Mutating a minibinder against a phosphopantetheine-binding protein

Our target was a phosphopantetheine-binding protein from Lachnospiraceae, in an 84-residue sequence that may be one domain of the whole.

Target sequence: MFIEEFSIEEKLLEIFQKVGIYFEEPEFYDLPLQLDSLQFVEVIIELEETFMIKITNDFSEFEKLKSFRDFYDWIKFYFSKNKI

We started from a 93-residue minibinder.

Starting binder: RRIRRRPLSPERRERRAEKIKKFLLRYEDIFREYLNYAAERDPESARFLEYFEEVIARAKAEENNEDFLRKIEEDLLRLLRFLFRVARLRRRQ

Co-folded model of the target and the binder:
């Protein structure tokens, strides 16, 4: 059983809203977020608490997370790998 | 641009500070490991390790969350950028 893609999208939108970031349409999911490091760590903690995960022990992947879609794809991949 | 950004209310700033503290404390050991790695290869970067220990000590103190973040925000940004750079360098080995 895997987590529904709709649930991931809605939860991720709520996380960014908590950081003060809003997307008017899904076509903006590919745009660079340009998060500073403080915003980024805030998003990471919110994400870890929301999905009850530890996002990584390898922080070299942080630079790959530049857009909403990058975060979404990472979460989707995480759950597919760990059989959720 | 259709990604809207809203300024943080005082309540949101407090929440932000709380989350940043939690992140630093959760990954404290890994970050200390990165900073030791960097200091062994570049002694001038040892100042980042010293600063990190000060930040961690303040994060563990019962200092007001808003005061904590307000006082160190700019320097913390520099520290986090450095940490992510060290993570990349360490991975290449």
């Amino acid at each position: 059983m895997f987590i529904e893609e709709f649930s991931i999208e809605e939860k991720l939108l709520e996380i960014f809203q908590k950081v003060g970031i809003y997307f008017e349409e899904p076509e903006f999911y590919d745009l660079p977020l340009q998060l500073d490091s403080l915003q980024f760590v805030e998003v990471i903690i919110e994400l870890e608490e929301t999905f009850m995960i530890k996002i990584t022990n390898d922080f070299s992947e942080f630079e790959k997370l530049k857009s909403f879609r990058d975060f979404y794809d990472w979460i989707k991949f995480y759950f597919s790998k760990n059989k959720i | 641009r259709r990604i809207r950004r809203r300024p943080l209310s005082p309540e949101r700033r407090e929440r932000r500070a709380e989350k940043i503290k939690k992140f630093l404390l959760r990954y404290e050991d890994i970050f200390r490991e990165y900073l030791n790695y960097a200091a062994e290869r570049d002694p001038e970067s040892a100042r980042f390790l010293e600063y990190f220990e000060e930040v961690i000590a303040r994060a563990k103190a019962e200092e007001n969350n808003e005061d904590f973040l307000r006082k160190i925000e700019e320097d913390l940004l520099r520290l986090l950028r450095f940490l992510f750079r060290v993570a990349r360098l360490r991975r290449r080995q």

The site on the target centred on a hydrophobic surface formed by Leu38, Phe40, Val41, Ile44, Ile45, Phe59 and Phe62, bordered by acidic residues such as Glu42, Glu46, Glu48 and Glu49. The binder laid its first and third helices across this surface, while a short strand near its N-terminus paired with the target's strand at Tyr22.

All the structures and binding effects here were computed, and none was measured. Each variant was made from the working design, meaning the best so far, and its mutations were carried forward only if it improved on that design.

1. The binder bearing R12W and Y27Q, both in the first helix, was predicted to underperform the working design by far. No reliable bound arrangement emerged. Binder Arg12 had hydrogen-bonded to the backbone of target Lys18 and formed a salt bridge with Glu42, while binder Tyr27 had hydrogen-bonded to target Glu48 and rested against Phe59. We could not divide the blame between the two mutations.

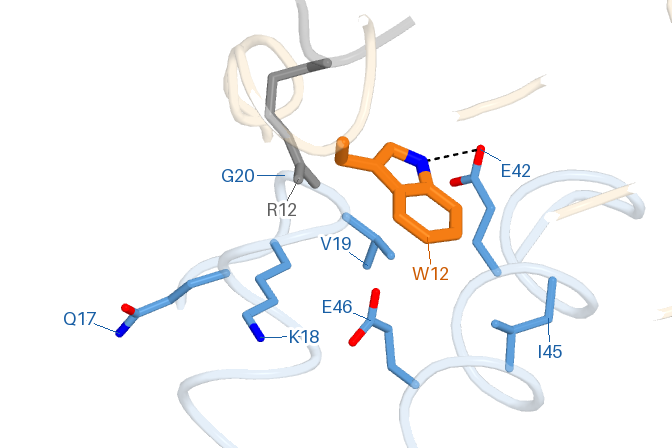
R12W near target Lys18, Val19 and Glu42, with the old side chain gray, the new one orange and target residues blue. In every panel, a dashed line is a polar contact in that particular model; some don't hold up in repeat predictions, and the text doesn't count them.

2. Versus the working design, the variant with L80A and F84V was probably a much weaker binder. It too lacked a trustworthy pose. From the third helix, Leu80 had covered target Ser37 and Val41, and Phe84 had met target Phe40, Phe59 and Phe62. Shrinking both likely left a hollow in the hydrophobic centre of the interface.

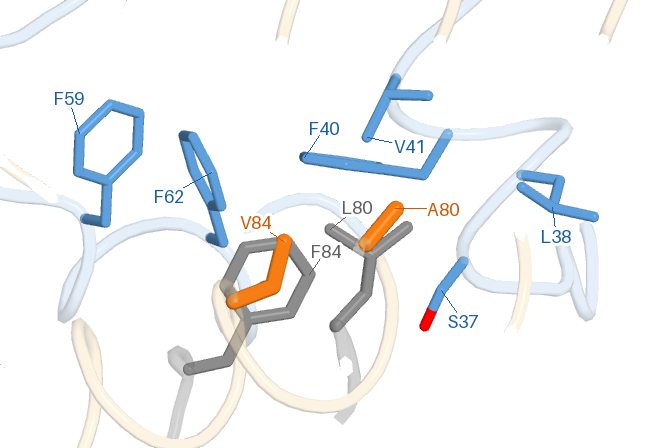
L80A and F84V laid onto the earlier design's pose, with target Val41, Phe40, Phe59 and Phe62.

3. R2A left the binder's predicted hold on the target about as it was. In the N-terminal loop, alanine still touched target Phe28, although the backbone hydrogen bond to target Glu24 disappeared, as did the salt bridge from binder Arg12 to target Glu42. Neither link seemed essential.

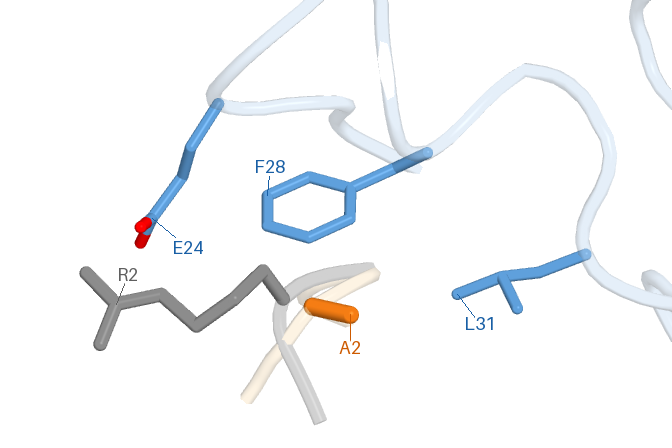
R2A beside target Glu24, Phe28 and Leu31.

4. The binder bearing K22R fell far below the working design in the predictions. In the first helix, Lys22 had both leaned on target Ile45 and paired with Glu49. Arginine kept only the salt bridge, and binder Arg15 and Arg16 lost theirs to target Glu46 and Glu42. Perhaps the broader guanidinium group fitted poorly here, despite carrying the same charge.

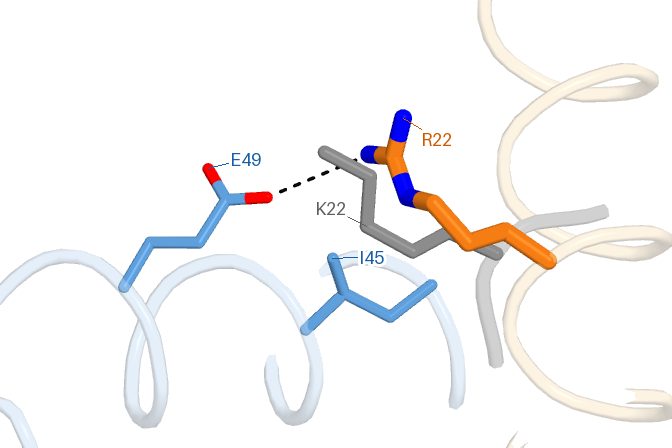
K22R beside target Ile45 and Glu49.

5. Against the working design, the E73W variant was probably a far weaker binder. Tryptophan, in the third helix, touched target Leu38 just as glutamate had. Across in the first helix, however, Lys19 and Lys22 lost their packing against target Glu42 and Ile45, respectively. The bulky ring may have changed how the helices sat.

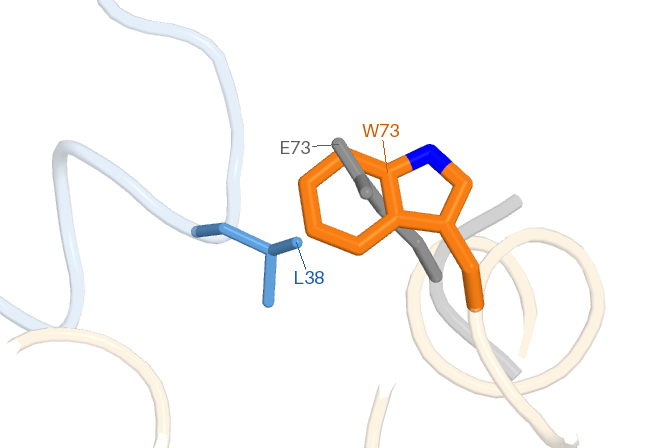
E73W beside target Leu38.

6. E73V left the modelled grip essentially unchanged. Valine only grazed target Leu38, so neither the glutamate's charge nor its contact appeared necessary. Binder Lys19 again came away from target Glu42, but this time Lys22 stayed on target Ile45. Taken together, the two variants suggested that position 73 accepted a small side chain more readily than a very large one.

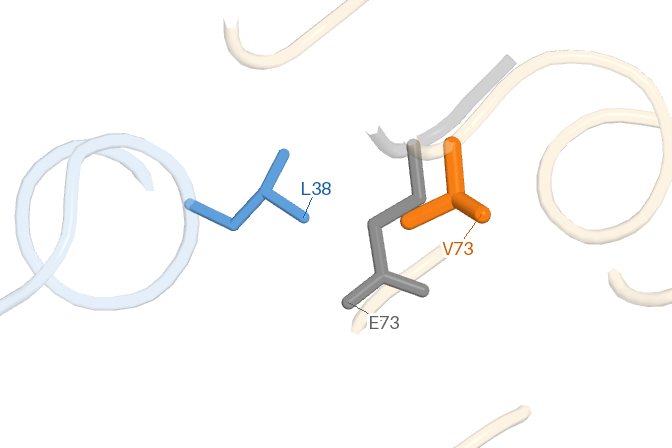
E73V beside target Leu38.

7. The binder bearing K19A was predicted to outperform the working design, and took its place. Lys19, in the first helix, had lain across target Glu42, Ile45 and Glu46 and formed a salt bridge with Glu49. Alanine retained just the contacts with Glu42 and Ile45. Meanwhile, binder Arg26 took up a salt bridge with target Glu49, and binder Arg15 hydrogen-bonded to the backbone of target Lys18. A small, helix-favouring residue may have let the surfaces settle together, even at the cost of a charge pair.

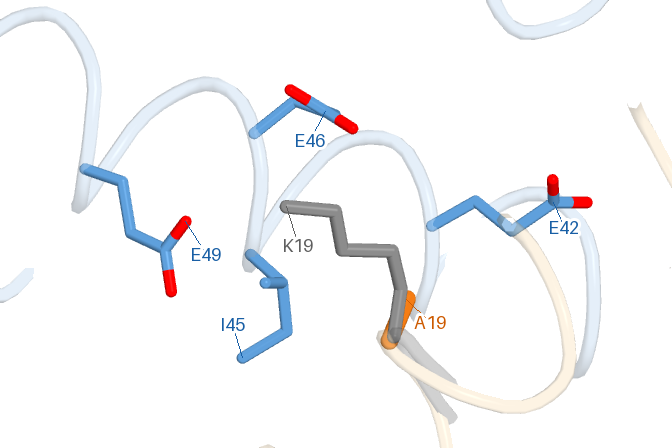
K19A among target Glu42, Ile45, Glu46 and Glu49.

8. Versus the new working design, the R5A variant was probably the weaker binder. Arg5 had reached from the binder's strand to hydrogen-bond with the backbone of target Leu33. Alanine could offer no such side-chain bond and merely brushed target Gly20, so the strand plausibly lost an anchor.

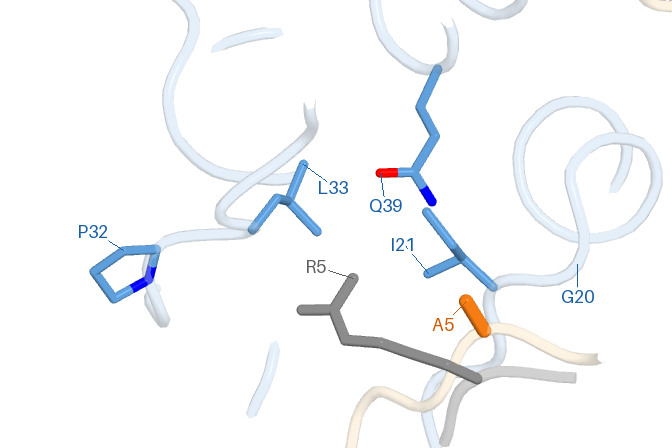
R5A near target Gly20 and Leu33.

9. R12N together with F31M left the predicted hold much as before. Binder Arg12 had been hydrogen-bonding to the backbone of target Lys18 and Val19, whereas asparagine simply rested against Lys18. Binder Leu8 moved into contact with target Val19, perhaps compensating. Further along the first helix, methionine preserved Phe31's hydrophobic contact with target Phe59.

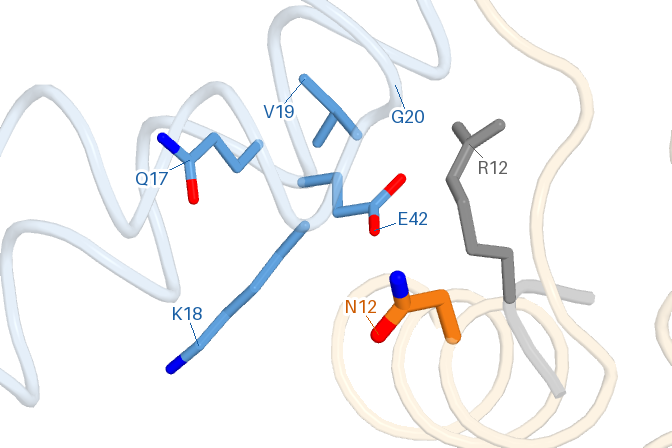
R12N near target Lys18, Val19 and Gly20.

10. The binder bearing R88L performed like the working design in the calculations. Late in the third helix, leucine kept the packing against target Ser60 and Glu63 but gave up the salt bridge to Glu63. That charge pair, at the edge of the site, apparently contributed little.

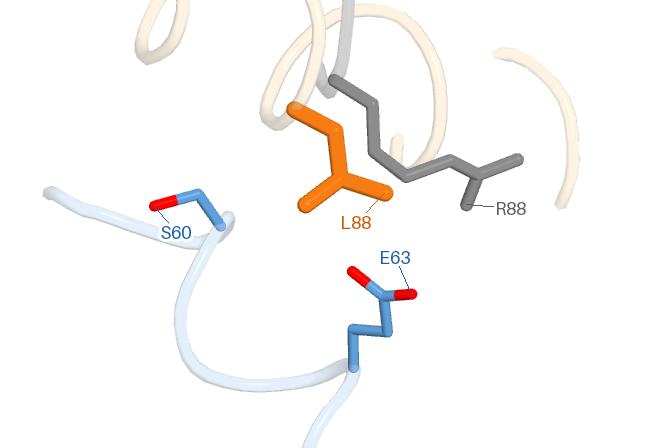
R88L beside target Ser60 and Glu63.

11. Compared with the working design, the Y27R variant was probably an equally good binder. Arginine replaced the tyrosine's hydrogen bond to target Glu48 with a salt bridge, bonded to the backbone of target Ile55 and stayed against Phe59. Binder Ile30 and Tyr34 both lost touch with that phenylalanine, so polar gains may have been offset by poorer packing.

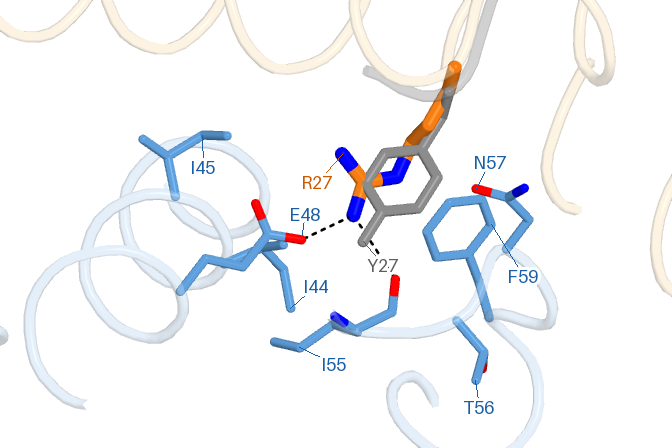
Y27R among target Glu48, Ile55 and Phe59.

12. R4L left the computed hold roughly where it stood. The salt bridge to target Glu24 vanished, but leucine still lay against that residue and kept the backbone hydrogen bond to target Tyr22. Strands pair through their main chains, which would explain why this side chain could be exchanged.

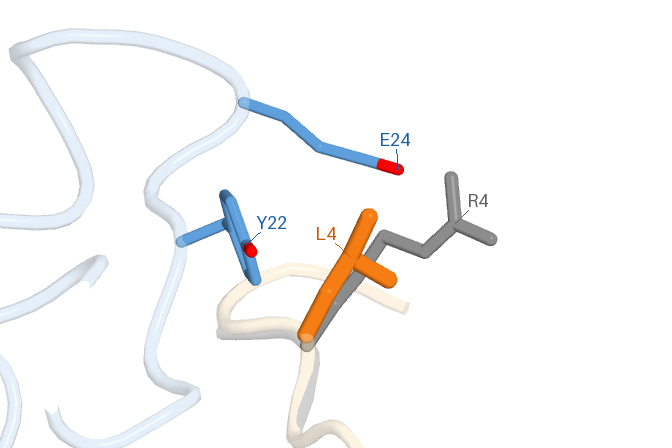
R4L beside target Tyr22 and Glu24.

13. The binder bearing R6F was predicted to match the working design. In the loop after the strand, Arg6 had touched and hydrogen-bonded to target Tyr22. Phenylalanine did neither, but preserved the backbone hydrogen bond to target Gly20. Once more, the main chain seemed to matter more than the side chain.

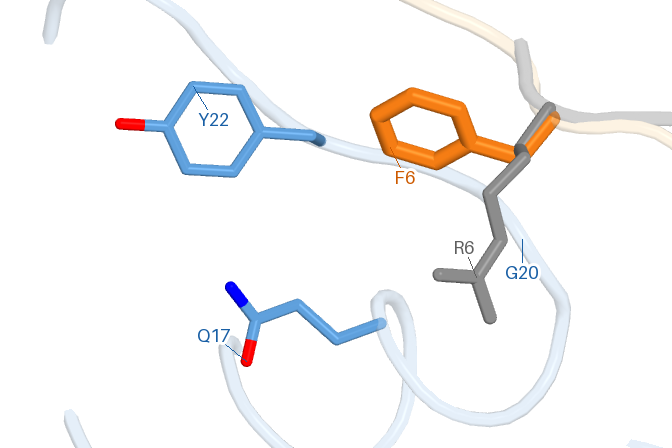
R6F beside target Gly20 and Tyr22.

14. Versus the working design, the variant with I3V and L76I probably bound equally well. On the strand, valine kept the contact with target Phe23 and traded target Leu31 for Phe28. In the third helix, isoleucine met target Leu38 as leucine had. Both mutations preserved a branched hydrocarbon facing hydrophobic partners.

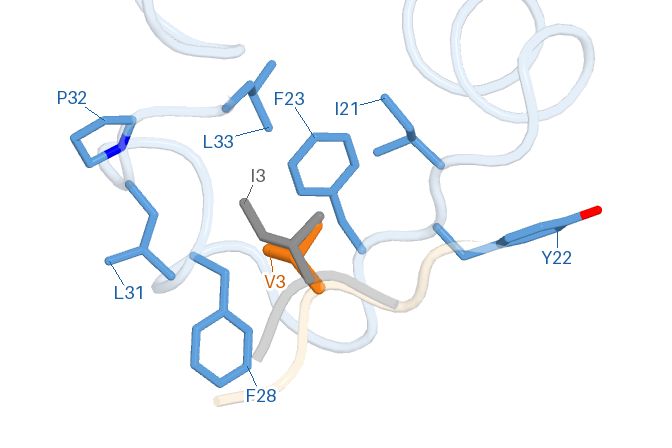
I3V near target Phe23, Phe28 and Leu31.

15. K22F with R91Q left the predicted hold far looser. Phenylalanine touched target Ile45 but could not form the salt bridge to Glu49, and binder Ala19 lost both its contacts. Near the C-terminus, glutamine lost Arg91's hydrogen bond to target Ser60 and scarcely reached the surface. Either mutation could have been responsible, although this was the second replacement of Lys22 to accompany a large drop.

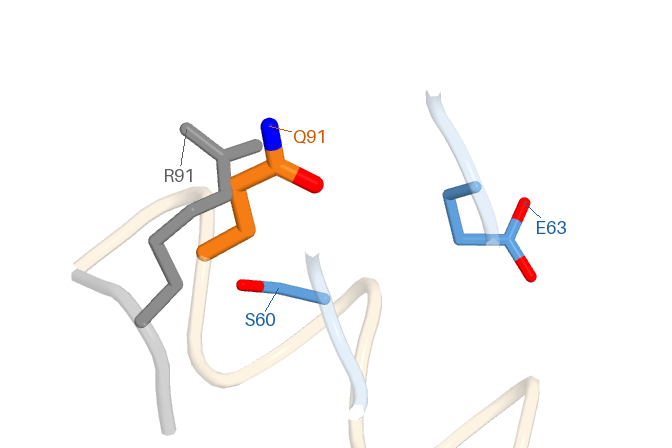
R91Q near target Ser60 and Glu63, with the old binder laid onto the new pose.

16. The binder bearing R91H was modelled as level with the working design. Histidine stayed against target Ser60 and hydrogen-bonded to Asp58 instead. Arginine was evidently not required at this end of the third helix, where another polar side chain could find a partner.

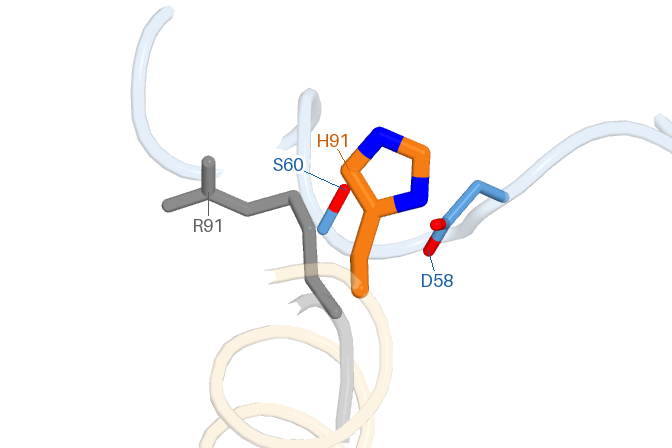
R91H beside target Asp58 and Ser60.

17. Next to the working design, the R12E variant was probably a much weaker binder. Glutamate lost the hydrogen bonds to the backbone of target Lys18 and Val19, making only glancing contact with Gln17, Lys18 and Glu42. A carboxylate cannot donate to backbone carbonyls, and repulsion from target Glu42 may have added to the cost.

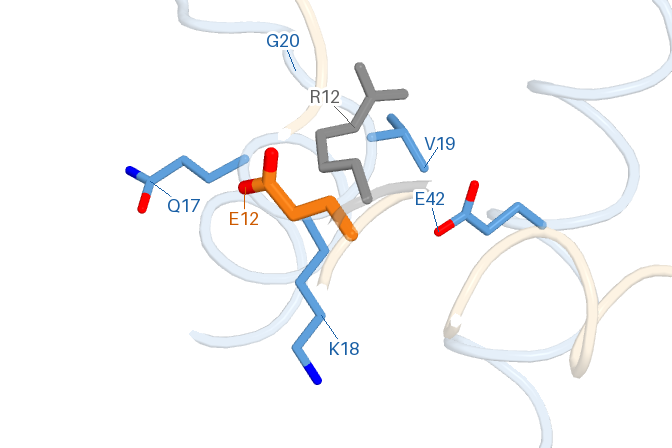
R12E near target Gln17, Lys18, Val19 and Glu42.

18. R12F loosened the predicted hold, though less than glutamate had. The ring made neither backbone hydrogen bond and hardly reached target Lys18 and Glu42. Since asparagine had been tolerated alongside F31M, losing those bonds was unlikely to be the whole explanation. This polar spot probably suited neither an aromatic ring nor a negative charge.

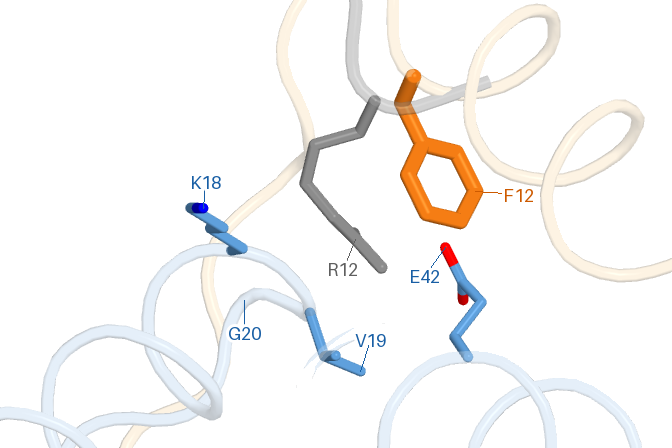
R12F near target Lys18, Val19 and Glu42.

19. The binder bearing E18R and L77S outperformed the working design in the predictions, and both mutations were kept. Binder position 18, in the first helix, made no lasting target contact before or after. In the third helix, Leu77 had covered target Asp36, Ser37 and Leu38, while serine only skimmed the last two. Binder Phe23 gained a contact with target Phe62, and binder Ile20 lost one with target Leu38. The contacts did not clearly explain the gain. Added positive charge may have suited this acidic target, or serine may have relieved crowding, but neither mutation was tested alone.

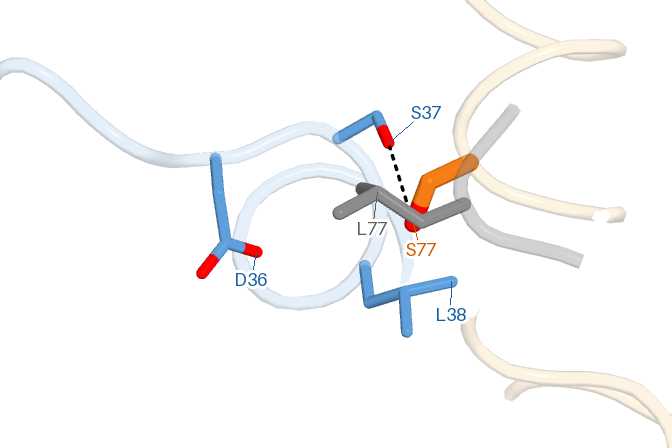
L77S beside target Asp36, Ser37 and Leu38.

That variant was the best overall. Carrying E18R, K19A and L77S, it was predicted to bind far better than the starting design, with a confidently modelled interface.

Final binder: RRIRRRPLSPERRERRARAIKKFLLRYEDIFREYLNYAAERDPESARFLEYFEEVIARAKAEENNEDFLRKIEEDLSRLLRFLFRVARLRRRQ

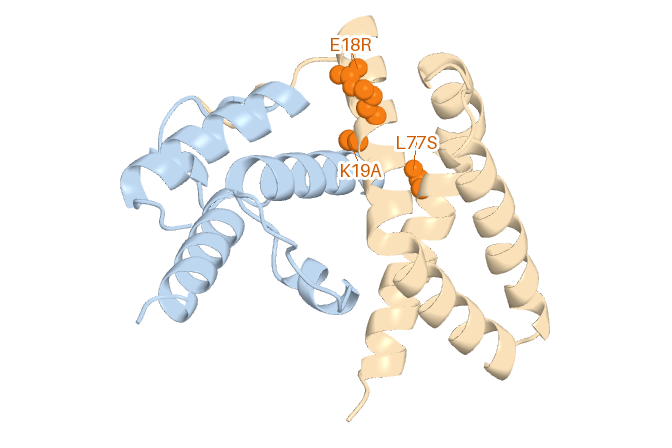
The final complex, with the target pale blue, the binder pale orange and side chains that differ from the start as orange spheres.

So what did this target want? The predictions favoured large hydrophobic side chains over its central surface. Binder Leu80 and Phe84, tested only as a pair, covered target Val41 and the three phenylalanines at 40, 59 and 62, alongside the untested binder Phe23. Around that centre, the predictions favoured a small alanine at binder position 19, lysine at 22 to span target Ile45 and Glu49, and tyrosine or arginine at 27 to reach both target Glu48 and Phe59. They also favoured arginine at binder position 5 and arginine, or possibly asparagine, at 12, both facing target backbone. Arg18 and Ser77 were favoured as a pair, while binder positions 2, 4, 6 and 88 tolerated nonpolar replacements.

The changes to avoid, by these predictions, were shrinking Leu80 and Phe84 together, trimming Arg5 to alanine, placing an acid or aromatic ring at 12, putting tryptophan at 73, and replacing Lys22, even with arginine.